The starting design is an antibody Fv set against a mostly helical surface of an ArsR family transcriptional regulator from Betaproteobacteria.

Target: MDSLGQVFEAVSNYFALLSEPVRLRILHSICREEKSVSQIVAETGATQTNVSRHLNTLYRAGALSRRKDGNFIYYGVRDSALTEICRTVCTHIAARTETQSEERSEMRRLAEEWEARPESREELR

Starting design: VH: EVQLVESGGGLVQPGRSLRLSCTASGFVFSLFKMSWVRQAPGKGLEWVAEIGNFMAPSHTEYAESVKGRFTISRDDSKSIVYLQMNSLRTEDTALYYCTREVMLLLSETREIVFYMDVWGKGTTVTVSS VL: DIQMTQSPSSVSASVGDRVTITCRASQSISTLLNWYQQKPGKAPKLLIYAASNLYSGVPSRFSGSGSGTDFTLTISSLQPEDFASYFCQQSYGPPLTFGGGTKVEME

Here is the predicted structure of the unmutated complex.
């Protein structure tokens, strides 16, 4: 496989991190601040087993940071590019929605909730 | 074609330091996580350390037995992964393999999986008085 | 840490035999288990990834199954080149851990 082909495979696998709704809910839950596993479970509405499996996948892929504090493990987003992609797609969906202003406002709020840390936010400007 | 070549092994006394190098060729190095796995004489395989790919190039993980003494690093411009081994002990005596780790999506299950598909021939580290 | 218990530690077999090797994880690892073959004096080679997926170039007599905590590697008809050591490895998360190995040797 040539170098360009290898890059396309890597890009494909990178997007695969976003190809699962539970992983998206997790990233959304922690994109602004790190959270404990129990907080993530509560916010995503998925089972603890399912959340833990996806957190482990994202962590192993390099997308998340992990910090132990006493009896709790906290996860945050390491790769802000993932949340920027999510925000971009949500913004695109909101712009193309031909619904009442309330629904458009809700979709816009969702897109804004994907905002990364202040450093990443400055890059967007 | 795809190759990993380890070097830097040797005979050292306990308490001394040694740096292993692994030179990669035939693939786009930065796209892959890299790991070190060791095998004591007549024993099984023991994972030692790993370092992230382009997503997290300074993210490292270590086996408990080497944490605080060993440091994995990579130089993507030279396609080299290093293992700095400090405060060596006799139980660190082993053949040290460099490995490439693949991340792959299984489309049917949407599971992301990881495996070590390329191994070097290893470099021997002997720690004895 | 996830401990991997591999059995048997060795097996004596003849060419043509069906050989089964098992690996048990101390907690559920979904299907995130790999199998490696190591011949004497050689580096390990990947056989199977994610419990049941045959790596490129690996003969079809090798197969893997299992999920959760219990996994099996099967060699349907042992060949002379299959006399080697076999290791399972969980890839669920660091620290990555290997089973203790199974040596398949000529009877």
């Amino acid at each position: 496989m040539d170098s360009l082909g290898q890059v396309f495979e890597a890009v494909s696998n990178y997007f695969a991190l976003l190809s699962e709704p539970v992983r998206l809910r997790i990233l959304h839950s922690i994109c602004r601040e790190e959270k404990s596993v129990s907080q993530i479970v509560a916010e995503t509405g998925a089972t603890q087993t399912n959340v833990s499996r996806h957190l482990n996948t994202l962590y192993r892929a390099g997308a998340l940071s992990r910090r132990k504090d006493g009896n709790f493990i906290y996860y945050g987003v390491r790769d802000s590019a993932l949340t920027e992609i999510c925000r971009t797609v949500c913004t695109h969906i909101a712009a193309r929605t031909e619904t009442q202003s309330e629904e458009r406002s809700e979709m816009r709020r969702l897109a804004e909730e994907w905002e990364a840390r202040p450093e990443s936010r400055e890059e967007l400007r | 074609e795809v190759q990993l070549v380890e070097s830097g092994g040797g005979l050292v006394q306990p308490g001394r330091s040694l740096r292993l190098s692994c030179t990669a060729s035939g693939f786009v190095f930065s796209l892959f996580k890299m790991s070190w796995v060791r095998q004591a004489p007549g024993k099984g395989l023991e994972w030692v350390a790993e370092i992230g790919n382009f997503m997290a190039p300074s993210h490292t993980e270590y086996a408990e037995s080497v944490k605080g003494r060993f440091t994995i690093s990579r130089d993507d411009s030279k396609s080299i992964v290093y293992l700095q081994m400090n405060s060596l002990r006799t139980e660190d005596t082993a053949l040290y393999y460099c490995t490439r780790e693949v991340m792959l999506l299984l489309s049917e299950t949407r599971e992301i999986v990881f495996y070590m598909d390329v191994w070097g021939k290893g470099t021997t580290v002997t720690v004895s008085s | 840490d996830i401990q991997m218990t591999q059995s048997p530690s060795s097996v004596s077999a003849s060419v043509g035999d069906r050989v089964t090797i098992t690996c048990r994880a101390s907690q559920s690892i979904s299907t995130l288990l790999n199998w490696y073959q190591q011949k004497p004096g050689k580096a390990p080679k990947l056989l199977i990834y994610a419990a049941s997926n045959l790596y490129s170039g690996v003969p079809s007599r090798f197969s893997g199954s299992g999920s959760g905590t219990d996994f099996t590697l099967t060699i349907s008809s042992l060949q002379p080149e299959d006399f080697a050591s076999y290791f399972c490895q969980q890839s669920y998360g660091p620290p990555l851990t290997f089973g203790g190995g199974t040596k398949v040797e000529m009877e």

All structures and binding outcomes here are computed predictions, and none has been measured. The prefixes H: and L: mark the binder's heavy and light chains, and target residues have no prefix. Numbering is sequential along each chain.

Heavy-chain loops supply most of the interface. CDR-H1 lies against Gln6 and Ala10, CDR-H2 reaches Tyr14 and Gly62, and CDR-H3 covers Asn13, Ala16 and Ala61. The target's Arg60 forms salt bridges with H:Glu50 and H:Glu101 and also meets CDR-L3.

## Candidate 1

What happens to binding if we go with H:Phe27Leu and H:Arg110Val? It is predicted to get weaker, so the starting design remains the running best.

H:Val110 keeps a main-chain hydrogen bond to Arg23 but cannot replace arginine's bond to the Ser19 backbone, and H:Ile112 loses contact with Ala16. Either residue at H:27 only grazes Gln6. Losing the long polar side chain at H:110 is the likelier cause, though neither substitution is tested alone.

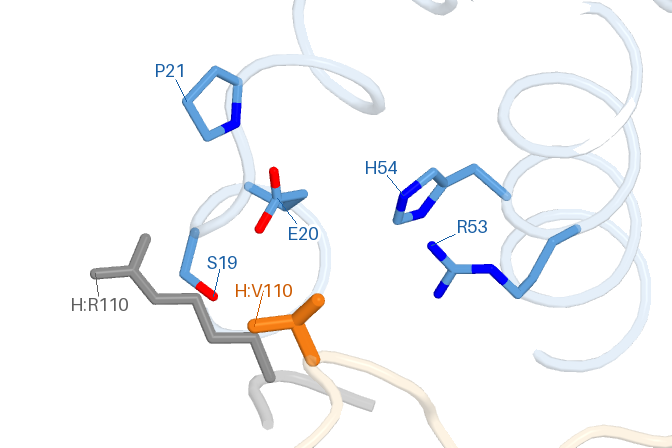
H:Arg110Val, with the old side chain gray, the new one orange, and target residues including Ser19 and Glu20 blue. Only one of the repeated predictions is pictured each time, with dashes for its possible hydrogen bonds; the discussion ignores those that don't recur across predictions.

## Candidate 2

How is the thermodynamic favorability of binding affected by H:Met55Phe? It goes up in the prediction, and the substitution is carried forward.

In CDR-H2, methionine touches Tyr14, Leu17, Ala63 and Asp79, whereas phenylalanine settles against Val11 and Tyr14. Neighboring H:Phe54 gives up its own contact with Tyr14, while L:Pro94 gains one with Tyr59. A rigid aromatic ring probably fits this hydrophobic helix face better than a flexible chain does.

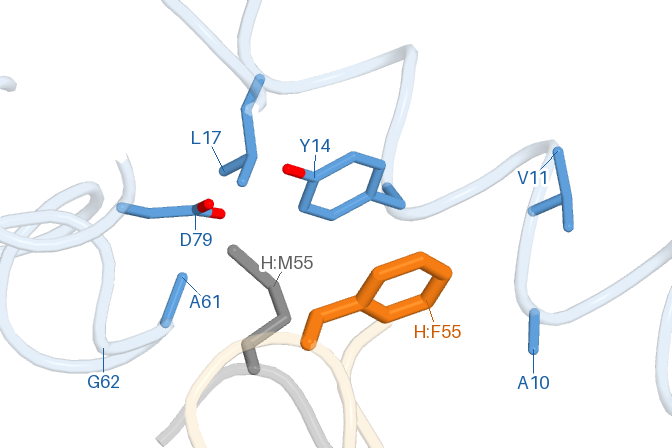
H:Met55Phe among target residues including Val11, Tyr14 and Leu17.

## Candidate 3

If we swap in L:Ser30Gly, does the binder hold onto the target any differently? Not really; the modelled hold is about the same, and serine stays.

This CDR-L1 serine only brushes Arg53, and glycine makes no lasting contact, so there is apparently little to lose.

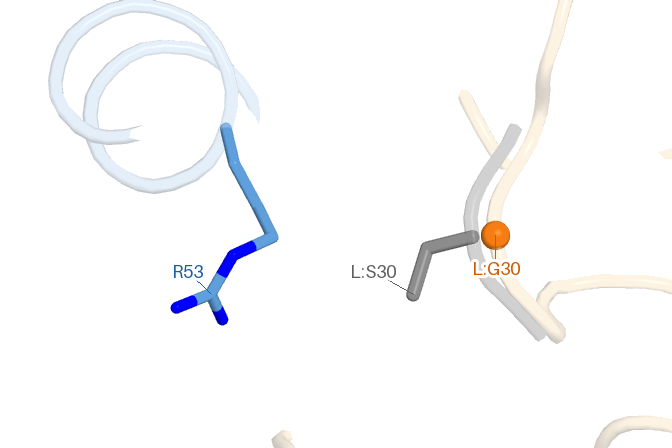
L:Ser30Gly with the target's Arg53.

## Candidate 4

Does H:Phe114Ile improve binding to the target? No, it makes predicted binding far worse and is dropped.

The CDR-H3 phenylalanine rests on Arg60 and Ala61, while isoleucine reaches only Arg60. That arginine also loses its salt bridge with H:Glu101 and the hydrogen bond from H:Lys33 to its backbone, and H:Met103 no longer lies against Asn13. The broad ring seems to brace the surrounding interface in a way that a smaller, branched side chain cannot.

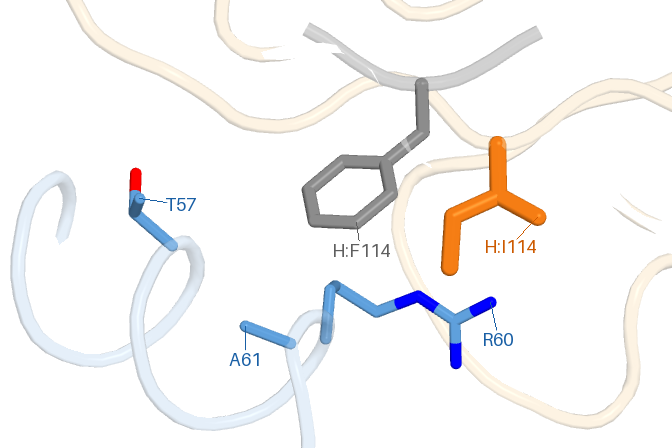
H:Phe114Ile with the target's Thr57, Arg60 and Ala61.

## Candidate 5

How does the variant with H:His59Met and H:Met103Ile compare with the running best in affinity? It is predicted to fall short, and neither substitution is kept.

At H:59 in CDR-H2, methionine preserves histidine's contacts with Tyr59 and Gly62. At H:103 in CDR-H3, isoleucine gives up packing against Asn13, Leu17 and Ala61, making only a main-chain hydrogen bond to Asn13. Its shorter reach may explain the decline, but the pairing leaves that uncertain.

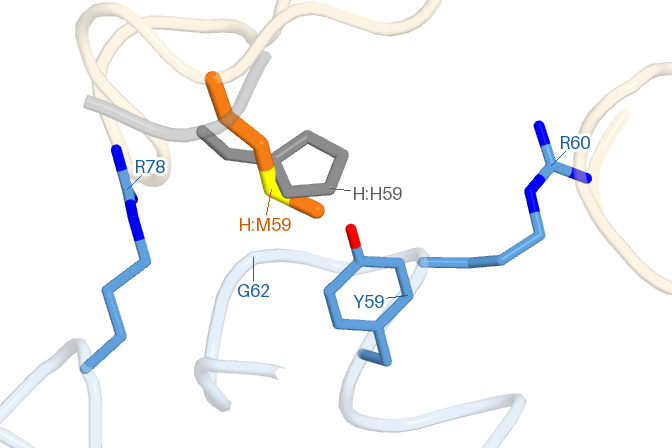
H:His59Met with the target's Tyr59, Arg60, Gly62 and Arg78.

## Candidate 6

What happens to binding with H:Leu31Ile? Nothing really; the prediction is roughly unchanged, and leucine stays.

Isoleucine in CDR-H1 still meets Gln6 and Ala10 but lets go of Val7. A similarly sized hydrophobic side chain appears to cover this patch adequately.

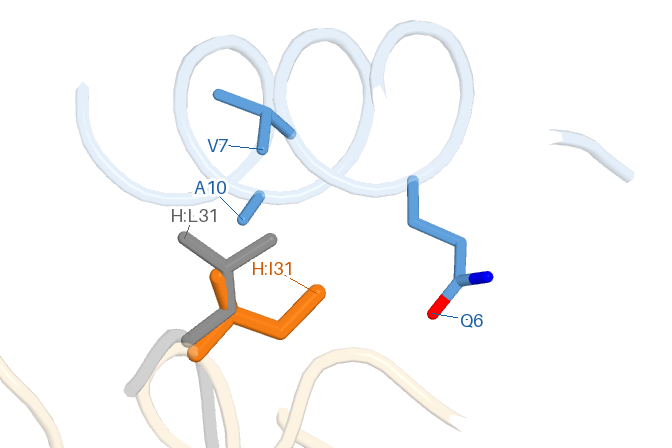
H:Leu31Ile with the target's Gln6, Val7 and Ala10.

## Candidate 7

How do H:Ser58Asp and H:Val102Ile affect the favorability of binding? Computed favorability goes down, so both are set aside.

Serine and aspartate at H:58 each only skim Arg78, and the added charge yields no salt bridge. Neither residue at H:102 steadily touches the target. Further along CDR-H3, H:Leu105 loses its main-chain hydrogen bond to Asn13, which hints at a loop shift, but the substituted residues' own contacts do not explain the result.

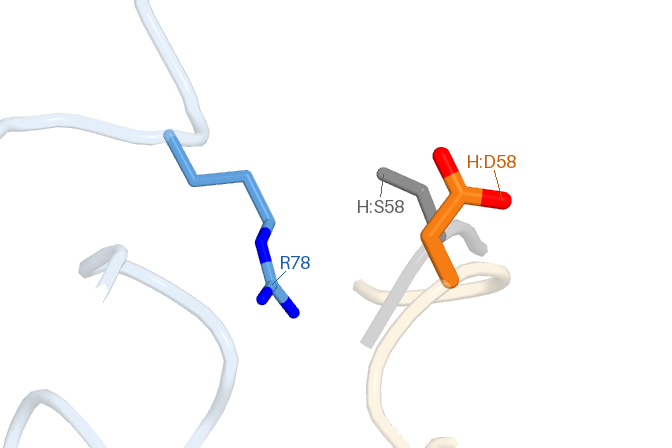
H:Ser58Asp with the target's Arg78.

## Candidate 8

With L:Gly93Asp swapped in, does the binder hold on any differently? Yes, it is predicted to hold on better, and the substitution joins H:Met55Phe in the running best.

The CDR-L3 glycine makes only glancing contact with Asn56 and Arg60. Aspartate forms a salt bridge with Arg66, and neighboring L:Tyr92 gains a main-chain hydrogen bond to Asn56. The benefit plausibly comes from placing a negative charge where it can pair with a target arginine.

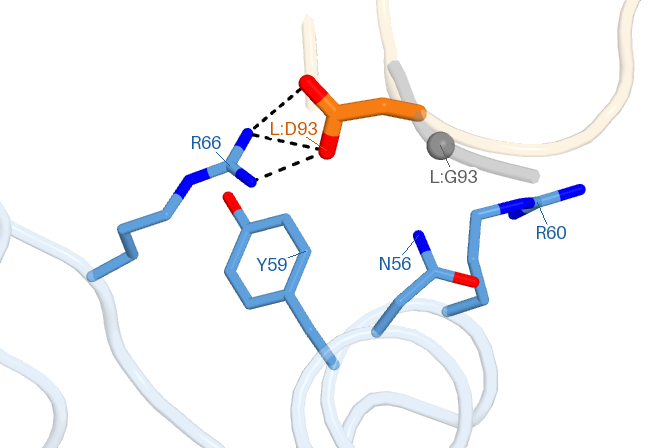
L:Gly93Asp with the target's Asn56, Tyr59, Arg60 and Arg66.

## Candidate 9

Do H:Leu105Tyr and L:Leu32Asp improve binding? Yes, according to the prediction, and both are carried forward.

Tyrosine in CDR-H3 repeats leucine's main-chain hydrogen bond to Asn13 and its packing against Ala16. In CDR-L1, leucine's faint contact with Asn56 disappears with aspartate. Meanwhile, L:Tyr92 bonds to Asn56 through its side chain instead of its backbone, and H:Arg110 loses a hydrogen bond to Ser19. These contacts do not clearly explain the gain, and neither substitution can be credited alone.

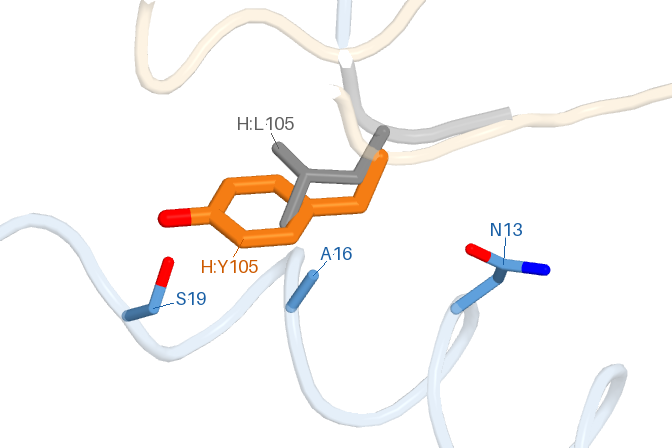
H:Leu105Tyr with the target's Asn13, Ala16 and Ser19.

## Candidate 10

How does the L:Tyr92Ser variant compare with the running best in affinity? It is a close match in the prediction, and tyrosine is retained.

Tyrosine lies against Arg53 and Asn56 and hydrogen-bonds to the latter, while serine scarcely reaches Asn56 and Arg60. The ring's contacts look substantial but seem to add little net benefit.

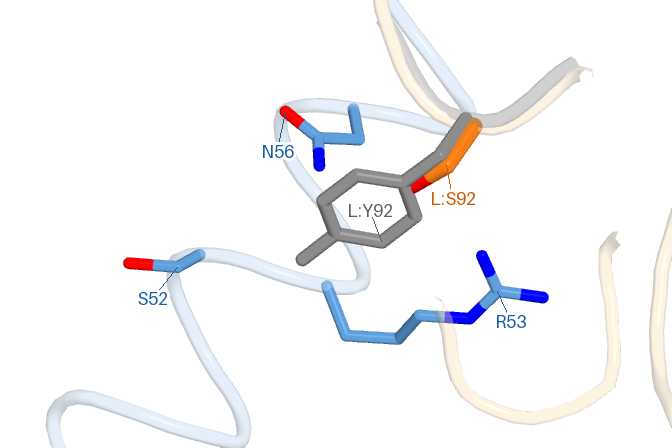
L:Tyr92Ser with the target's Ser52, Arg53 and Asn56.

## Candidate 11

What happens if we go with H:Glu111Asp and L:Tyr92His? Predicted binding is roughly unchanged, so the running best stands.

Although shorter, aspartate preserves the CDR-H3 salt bridge with Arg53. Histidine loses tyrosine's contact with Arg53 but stays against Asn56, bonding to it through the main chain. Keeping the charge at H:111 may be enough, and L:92 again looks tolerant.

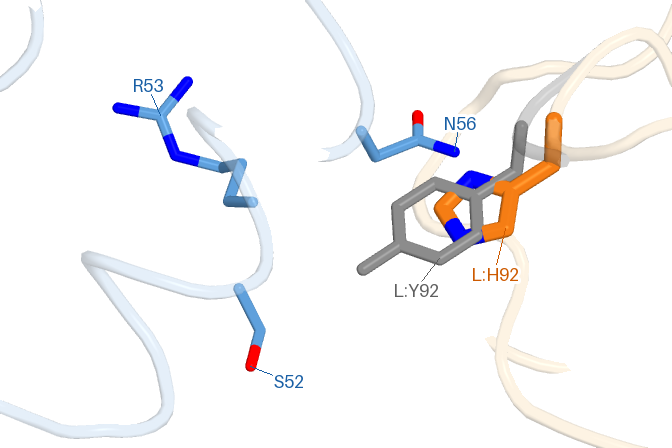
L:Tyr92His with the target's Ser52, Arg53 and Asn56.

## Candidate 12

How is the favorability of binding affected by H:Leu104Tyr and H:Arg110Lys? It is essentially unaffected in the model, and neither is adopted.

Both residues at H:104 make only light contact with Asn13. In the running best, H:Arg110 forms a salt bridge with Glu20, which lysine merely brushes. That bridge may be dispensable. Set beside the earlier valine candidate, this suggests that a long, positive side chain suits H:110, though each comparison includes another substitution.

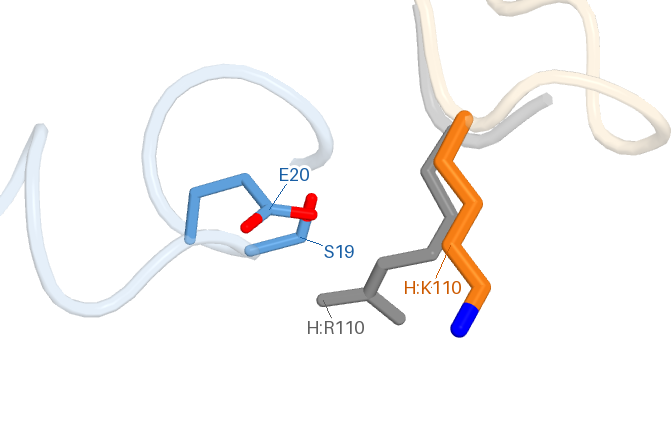
H:Arg110Lys with the target's Ser19 and Glu20.

## Candidate 13

If we swap in H:Lys33Arg and L:Tyr92Lys, does the binder hold on any differently? Not really; its expected hold is much as before, and the running best stays.

Arginine in CDR-H1 keeps lysine's hydrogen bond to the Arg60 backbone and also bonds to that of Ala61, still placing a positive charge near Arg60. L:Lys92 trades tyrosine's contacts for a main-chain bond to Asn56. The result fits a conservative change paired with one at a tolerant position.

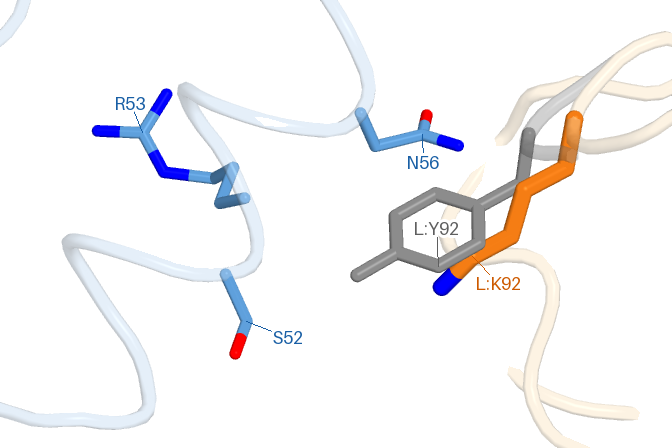
L:Tyr92Lys with the target's Ser52, Arg53 and Asn56.

## Candidate 14

Do H:Lys33Tyr and L:Tyr92Asn improve binding? No, they make predicted binding worse and are not kept.

H:Tyr33 bonds to the backbones of Arg60 and Ala61 and removes the like charge near Arg60. However, H:Ala56 and H:His59 lose their packing against Gly62, and H:His59 loses its hydrogen bond to Arg78. L:Asn92 still bonds to Asn56 but lacks tyrosine's packing. Since L:92 accepts several other residues, the likelier cause is the bulky ring at H:33 disturbing CDR-H2, although no candidate isolates it.

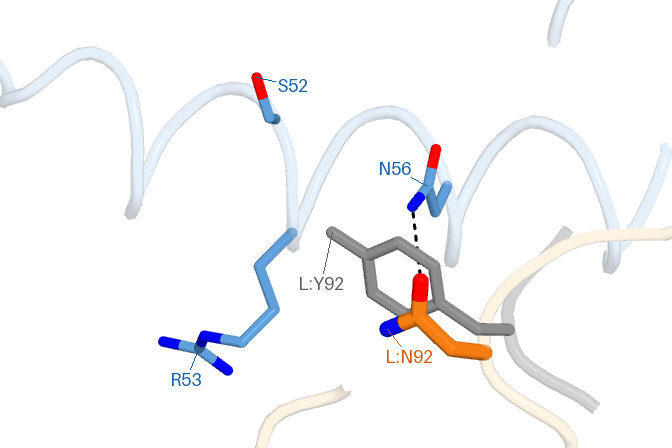
L:Tyr92Asn with the target's Ser52, Arg53 and Asn56.

## The overall best

Candidate 9 is the best of the series, carrying H:Met55Phe, H:Leu105Tyr, L:Leu32Asp and L:Gly93Asp. It is predicted to bind far better than the starting design, and its interface is modelled with confidence.

Final design: VH: EVQLVESGGGLVQPGRSLRLSCTASGFVFSLFKMSWVRQAPGKGLEWVAEIGNFFAPSHTEYAESVKGRFTISRDDSKSIVYLQMNSLRTEDTALYYCTREVMLYLSETREIVFYMDVWGKGTTVTVSS VL: DIQMTQSPSSVSASVGDRVTITCRASQSISTDLNWYQQKPGKAPKLLIYAASNLYSGVPSRFSGSGSGTDFTLTISSLQPEDFASYFCQQSYDPPLTFGGGTKVEME

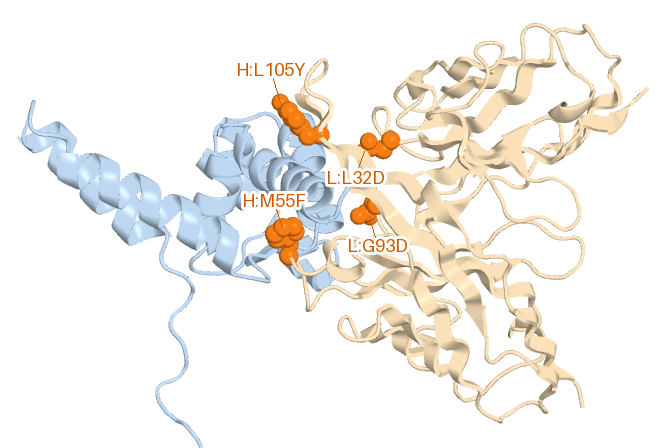
The whole final complex, with the target pale blue, the binder pale orange and side chains that differ from the start as orange spheres.

## What this target wants

The predictions favor an interface built around the target's Arg60 and Ala61, with phenylalanine at H:114 and the acidic H:Glu50 and H:Glu101 pairing with Arg60. They also favor an aromatic ring at H:55 against Val11 and Tyr14, and aspartate at L:93 facing Arg66. H:Tyr105 and L:Asp32 are supported only as a pair.

More tentatively, they favor methionine at H:103, lysine or arginine at H:33 and H:110, and either acidic residue at H:111. L:30 and L:92 leave room for variation, and H:31 accepts leucine or isoleucine.

The clearest thing to avoid is trading the H:114 ring for isoleucine. The paired candidates also caution against shorter, branched residues at H:103 or H:110, tyrosine at H:33, and combining aspartate at H:58 with isoleucine at H:102.